# Designing a minibinder against bacterial 3-oxoacyl-ACP reductase

The target is bacterial 3-oxoacyl-ACP reductase: MINFGSISGQRAEAGAAAYSATKGAVHAWTRSSAGAWGADNIRVNAILPAMHTPMSRTAGKHLNEEQLNERYWRNYHGIALGRDYGDPDKDLGPVMVFLASDASHFITGQLLPVDGGQTNVR

The starting binder: HSLSSSGRGDIFPIVEMEDNTVTLDFYVVDDDGNVEVISFVFTDLTAETEKEIIKEMLEVSKELLKKFPPNSPYAPVLLAIMDVLEEMLEELQ

The two are predicted to dock like this:
Amino acid sequence: MINFGSISGQRAEAGAAAYSATKGAVHAWTRSSAGAWGADNIRVNAILPAMHTPMSRTAGKHLNEEQLNERYWRNYHGIALGRDYGDPDKDLGPVMVFLASDASHFITGQLLPVDGGQTNVR
Amino acid sequence: HSLSSSGRGDIFPIVEMEDNTVTLDFYVVDDDGNVEVISFVFTDLTAETEKEIIKEMLEVSKELLKKFPPNSPYAPVLLAIMDVLEEMLEELQ
Repeated sequence: MINFGSISGQRAEAGAAAYSATKGAVHAWTRSSAGAWGADNIRVNAILPAMHTPMSRTAGKHLNEEQLNERYWRNYHGIALGRDYGDPDKDLGPVMVFLASDASHFITGQLLPVDGGQTNVR
Repeated sequence: HSLSSSGRGDIFPIVEMEDNTVTLDFYVVDDDGNVEVISFVFTDLTAETEKEIIKEMLEVSKELLKKFPPNSPYAPVLLAIMDVLEEMLEELQ
């Protein structure tokens, strides 16, 4: 993986508004690019995963009961499939393979949440 | 720019947020089956609107382009990404 630019922080942590704005920008870019490049048979599909990382699993081992309950209601309660984030190897990898394969050749311009039916809390 | 002159392939943006870092990974698959990733990583992001995010993506893309070797196969892909960002920004004016 090549990691090029970073806007290193002189600010507080990224908030929900920044994430929501990023999702919107990527969605719009995905649709515009799919429209622009469809004639060349170039497909563009975005993925929004809700997946565990090694860091998120390790952090959970250090939480007390009150902190675990808060994390559950903040992060996992809204996920219909299992009330937990997914496993990237089991829950994301096969979807990426499908989208890269000819089985999805008529799918383009889509924003695909792979998130177990996650709802946003208002 | 058109991707047809530089190679072809599907593009899969993946948006991840972890520990208040937002990562945009653009997976690019060329006609030969090679997979490349162009990554935008935002830490401590202050942008809160789509327009601001598009502006930041464009600025980061310009800096990344300066780092590509002459005749890099990734430069045309990055330019194509930037073309769409520029059009979107004009539409939001």

Every structure and binding outcome here comes from prediction, and none has been measured.

## L3N, D19F and V22E

Q: What happens when L3N, D19F and V22E enter the starting binder together?

A: They are predicted to destabilize the complex greatly, so the starting binder remains the current lead. Its L3 rests against target W37 and I42, and its V22 against target T22, while D19 has no steady partner. Making two hydrophobic contacts polar is a plausible cause, but the new design cannot be placed reliably.

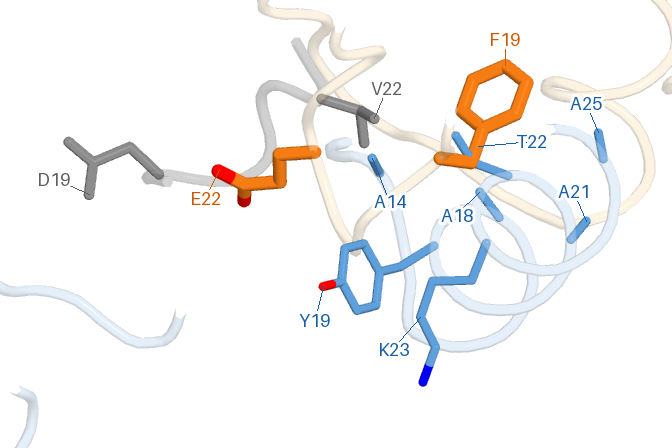
V22E and D19F overlaid on the earlier pose, with old side chains gray, new ones orange, and target residues including A18, Y19 and T22 blue. Dashes in these pictures mark polar contacts in a single prediction; some don't hold up in repeat predictions, and the text doesn't count them.

## E16Q, D44L and L85K

Q: How do E16Q, D44L and L85K fare?

A: This design comes out behind in the prediction and is dropped. In the current lead, E16 touches target P49, D44 meets target G9 and R11, and L85 leans on target W29. Lysine may suit that tryptophan less than leucine does, though the new pose is too uncertain to tell.

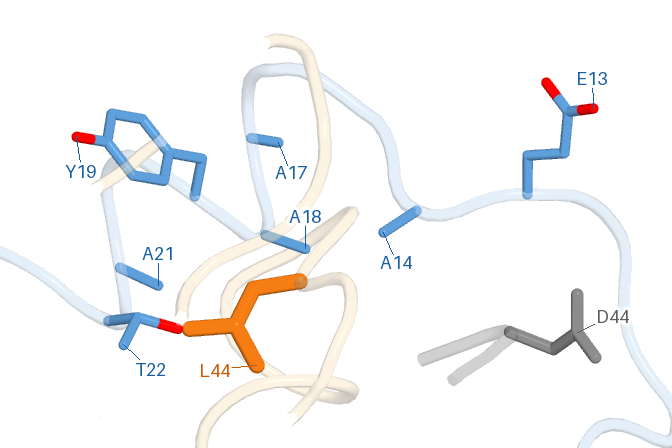
D44L overlaid on the earlier pose, near target E13, A14 and A18.

## F42Q

Q: What does F42Q do in the binder's third strand?

A: It is predicted to destabilize the complex and is not kept. Binder F42 has no steady target contact, and the variant has no dependable pose, so contacts offer no explanation. The aromatic ring may support the binder's own fold.

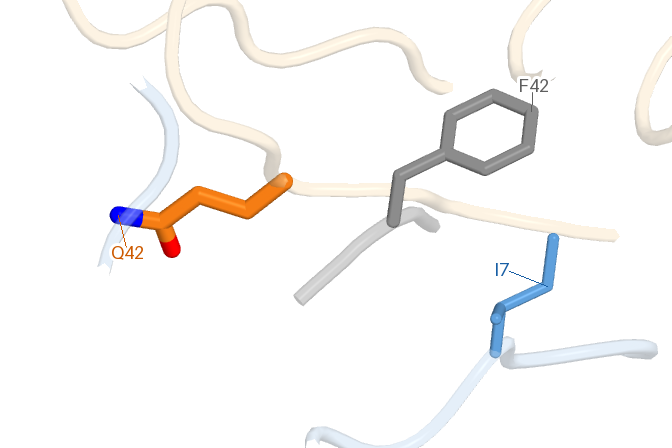
F42Q overlaid on the earlier pose, with target I7.

## G9L

Q: And G9L, in the first strand?

A: G9L comes out far ahead in the prediction and becomes the current lead. The glycine only grazes target I42. Leucine settles against it, and its backbone hydrogen-bonds to the backbone of target N41 and R43. The pose shifts, and binder R8 gains a salt bridge to target D102. Leucine is less flexible than glycine, which probably helps extend the strand pairing.

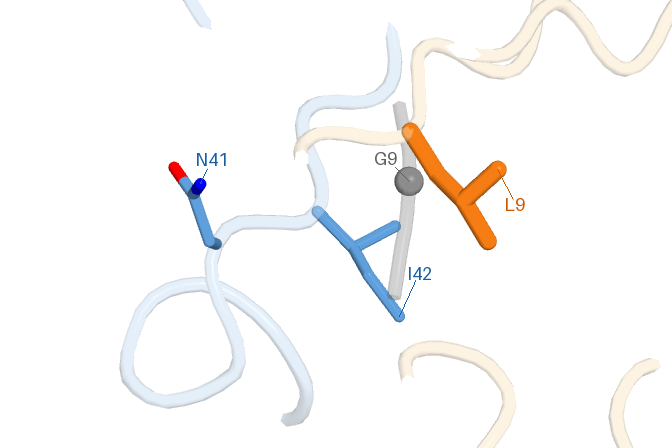
G9L beside target N41 and I42.

## F12I, V29I and I81F

Q: What follows from the hydrophobic exchanges F12I, V29I and I81F?

A: Together they are predicted to stabilize the complex, and all three carry forward. As the pose shifts, binder residue 12 keeps target M96 but trades N45, L99 and A100 for I47. Binder I29, in the second strand, now reaches target A100. In the second helix, F81 loses a backbone hydrogen bond to target W29 but covers both W29 and A25. The nonpolar surfaces may fit better, though no substitution earns the credit alone.

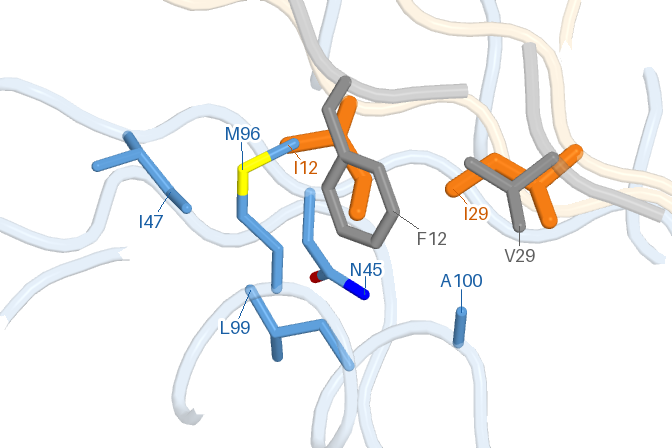
F12I and V29I with target I47, M96, L99 and A100.

## L3A

Q: What is the effect of L3A in the binder's opening loop?

A: The prediction puts it behind the current lead, so leucine stays. Alanine loses the contacts with target W37 and I42, suggesting that a methyl group is too short to reach this hydrophobic patch.

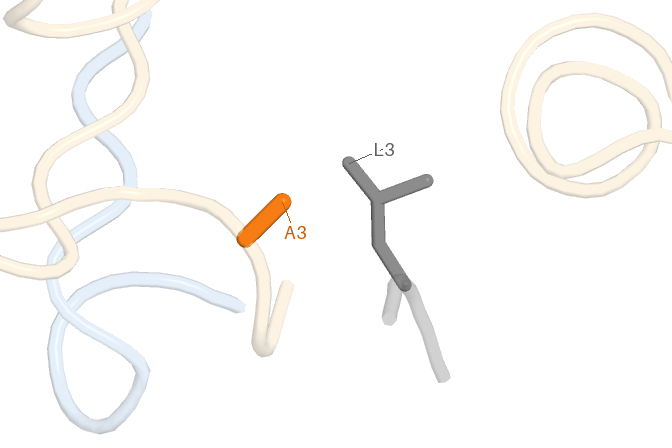
L3A, with the old binder overlaid on the new pose.

## S6F, P13A, V15L and D19E

Q: Where do S6F, P13A, V15L and D19E leave the design?

A: It comes out ahead in the prediction, and all four join the current lead. Binder A13 gives up proline's contacts with target V26, W29 and V44 but adds a backbone hydrogen bond to N45, as alanine has the amide hydrogen that proline lacks. Binder L15 exchanges target V26 for K23. Neither loop position, 6 or 19, engages the target steadily. Fuller strand pairing is a likely contributor, but P13A is never tested alone.

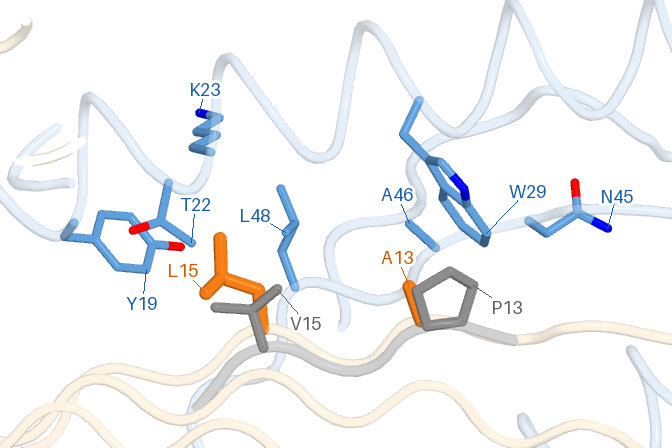
V15L and P13A among target Y19, K23, N45 and A46.

## D10Y, A13M, E18R and V35A

Q: How does the complex respond to D10Y, A13M, E18R and V35A?

A: The set is predicted to destabilize it greatly and is discarded. Binder Y10 still touches target R43 but loses the salt bridge. R18 swaps hydrogen bonds with target T53 and S56 for one to the backbone of M51. Binder M13 reaches target V26 and W29, while position 35 stays out of steady contact. Lost charge pairing or crowding at position 13 could be responsible.

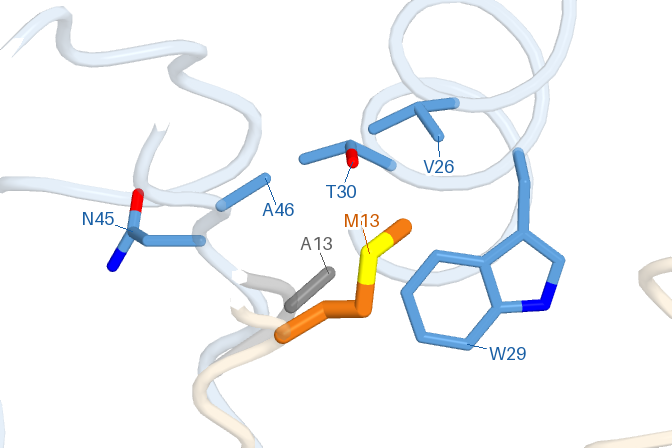
A13M with target V26, W29 and A46.

## L3M

Q: What about L3M?

A: Predicted stability is about unchanged, and the current lead stands. Methionine meets target W37 and I42 as leucine does, so either long hydrophobic side chain seems adequate.

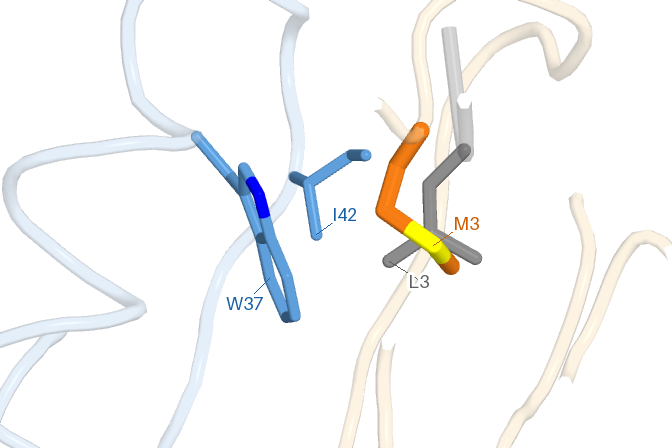
L3M beside target W37 and I42.

## I38R, V41Q, L45Y and V77W

Q: What do I38R, V41Q, L45Y and V77W do together?

A: The design falls far behind in the prediction and is set aside. Binder Y45 lies more firmly on target A18, but W77 loses valine's faint contacts with target W29 and W37. The pose shifts, taking binder L3 off target W37 and I42. Third-strand positions 38 and 41 have no steady target partners, although making them polar might disturb the binder's fold.

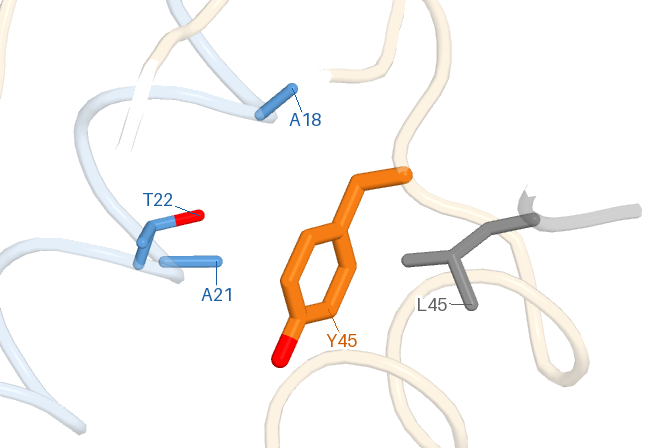
L45Y near target A18, A21 and T22, with the old binder overlaid on the new pose.

## E18V

Q: Does E18V, in the first strand, change the picture?

A: It comes out about level in the prediction and is not adopted. Glutamate hydrogen-bonds to target T53 and S56, whereas valine merely brushes T53. Those bonds apparently add little, perhaps because water can satisfy the same groups.

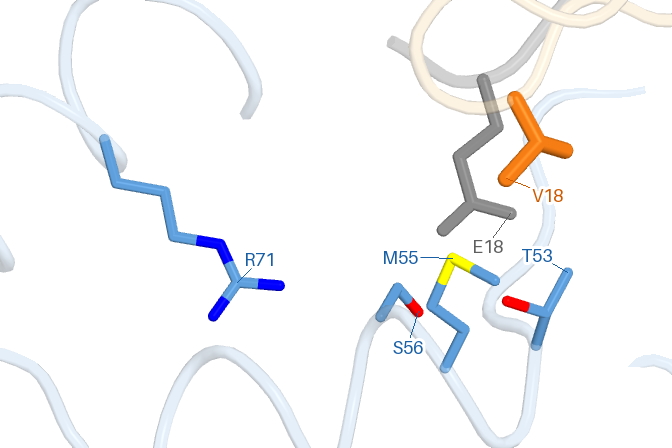
E18V with target T53, M55, S56 and R71.

## S4P, A13N and P76S

Q: How do S4P, A13N and P76S compare with the current lead?

A: They are predicted to destabilize the complex sharply, and none is kept. Binder P4 loses serine's contact with target D40, while residue 76 still just skims target W37. Binder N13 retains the backbone pairing and adds hydrogen bonds to target W29 and T30. Burying an amide in largely nonpolar surroundings may cost more than those bonds repay, though the other substitutions could also matter.

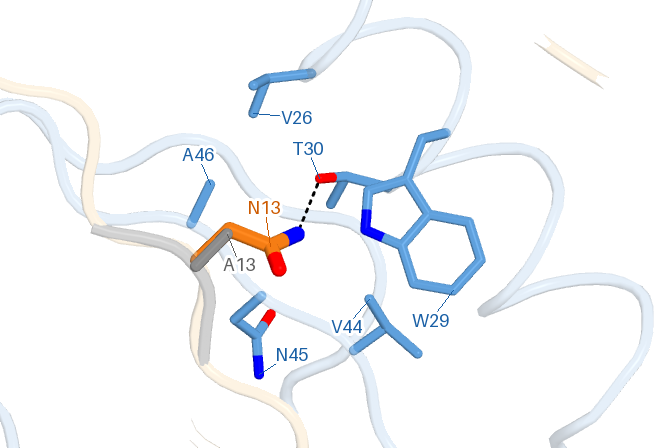
A13N among target V26, W29, T30 and A46.

## L9T, E36D, L64M and F81V

Q: What comes of L9T, E36D, L64M and F81V?

A: The prediction places this design far behind, leaving the current lead in place. Binder T9 preserves the backbone bonds and the contact with target I42, and positions 36 and 64 have no steady partners. Binder V81 keeps target W29 but loses A25. Smaller side chains at 9 and 81 may bury less hydrophobic surface.

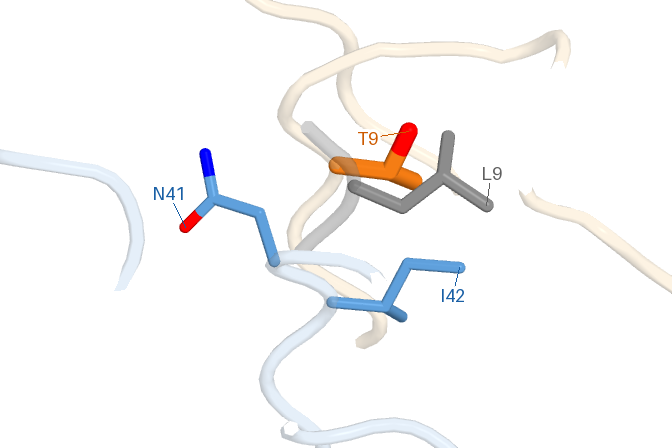
L9T beside target N41 and I42.

## L24V

Q: What does L24V do in the second strand?

A: It makes little difference to predicted stability, and L24 stays. Both side chains reach target V26. Nearby, binder F81 gains a contact with that same residue, which may offset the shorter side chain.

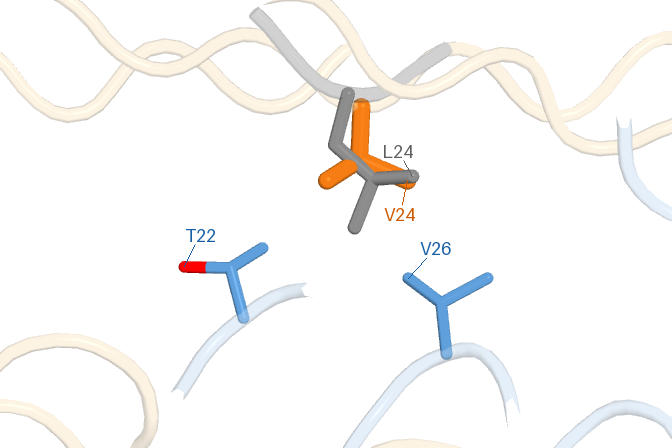
L24V with target T22 and V26.

## E50V

Q: How does E50V, in the first helix, turn out?

A: It is predicted to destabilize the complex greatly and is rejected. Glutamate only grazes target A21, while valine sits against A18 and A21. However, the pose shifts: binder L3 loses target W37 and I42, and binder S4 loses target D40. The local gain seems to come at the expense of the opening loop.

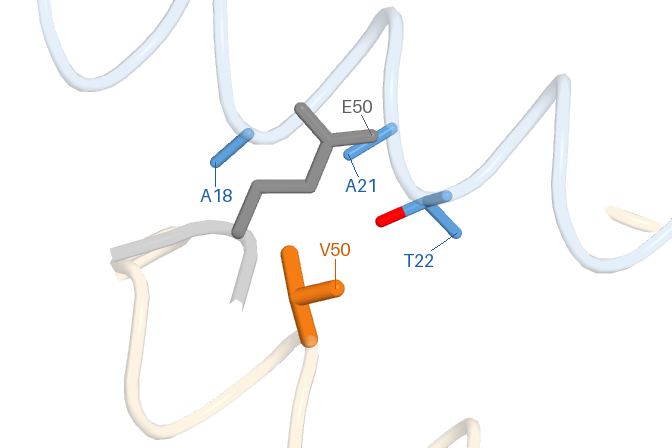
E50V near target A18, A21 and T22, with the old binder overlaid on the new pose.

## V41I

Q: What does V41I do in the third strand?

A: The prediction is essentially a tie, so the current lead is retained. Neither side chain contacts the target steadily, and both are branched, hydrophobic residues that suit a strand.

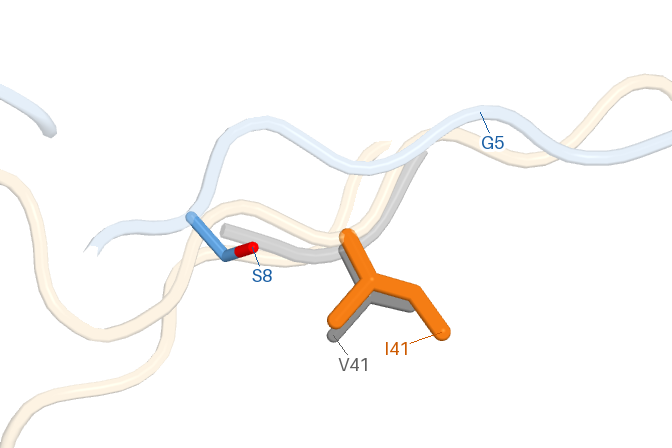
V41I with target G5 and S8.

## The resulting design

The best design combines S6F, G9L, F12I, P13A, V15L, D19E, V29I and I81F, and comes out far ahead of the starting binder in the prediction, with a confidently modelled interface.

Its sequence: HSLSSFGRLDIIAILEMEENTVTLDFYVIDDDGNVEVISFVFTDLTAETEKEIIKEMLEVSKELLKKFPPNSPYAPVLLAFMDVLEEMLEELQ

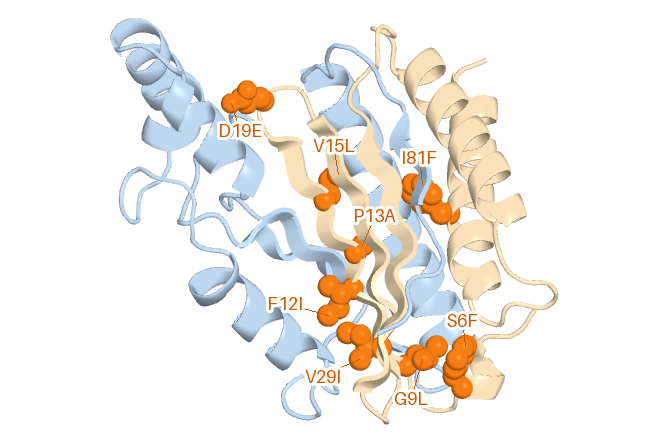
The whole final complex, with the target pale blue, the binder pale orange and side chains that differ from the start as orange spheres.

## What this target wants from a binder

The predictions favor a binder strand whose residues 9, 11, 13 and 15 pair with the backbone of target N41, R43, N45 and I47. Leucine in place of glycine at 9 is the one gain traced to a single substitution. Alanine appears to suit 13, while methionine and asparagine occur there only in losing combinations. The best design also sets an acidic D10 against target R43, and isoleucines at 12, 14 and 29 across the target's nonpolar M96, L99 and A100.

Hydrophobic cover for the target's tryptophans is favored too. That means leucine or methionine at binder position 3 for target W37 and I42 and, on less direct evidence, a large side chain such as phenylalanine at 81 for target A25 and W29. Binder positions 18 and 24 tolerate valine, and 41 tolerates isoleucine.

The predictions argue against shrinking binder L3 to alanine, replacing F42 with glutamine or putting valine at 50. Charges at 22 and 85 are also suspect, though tested only in combination. An added contact is not enough to favor a design, especially when the binder shifts and its opening loop lets go.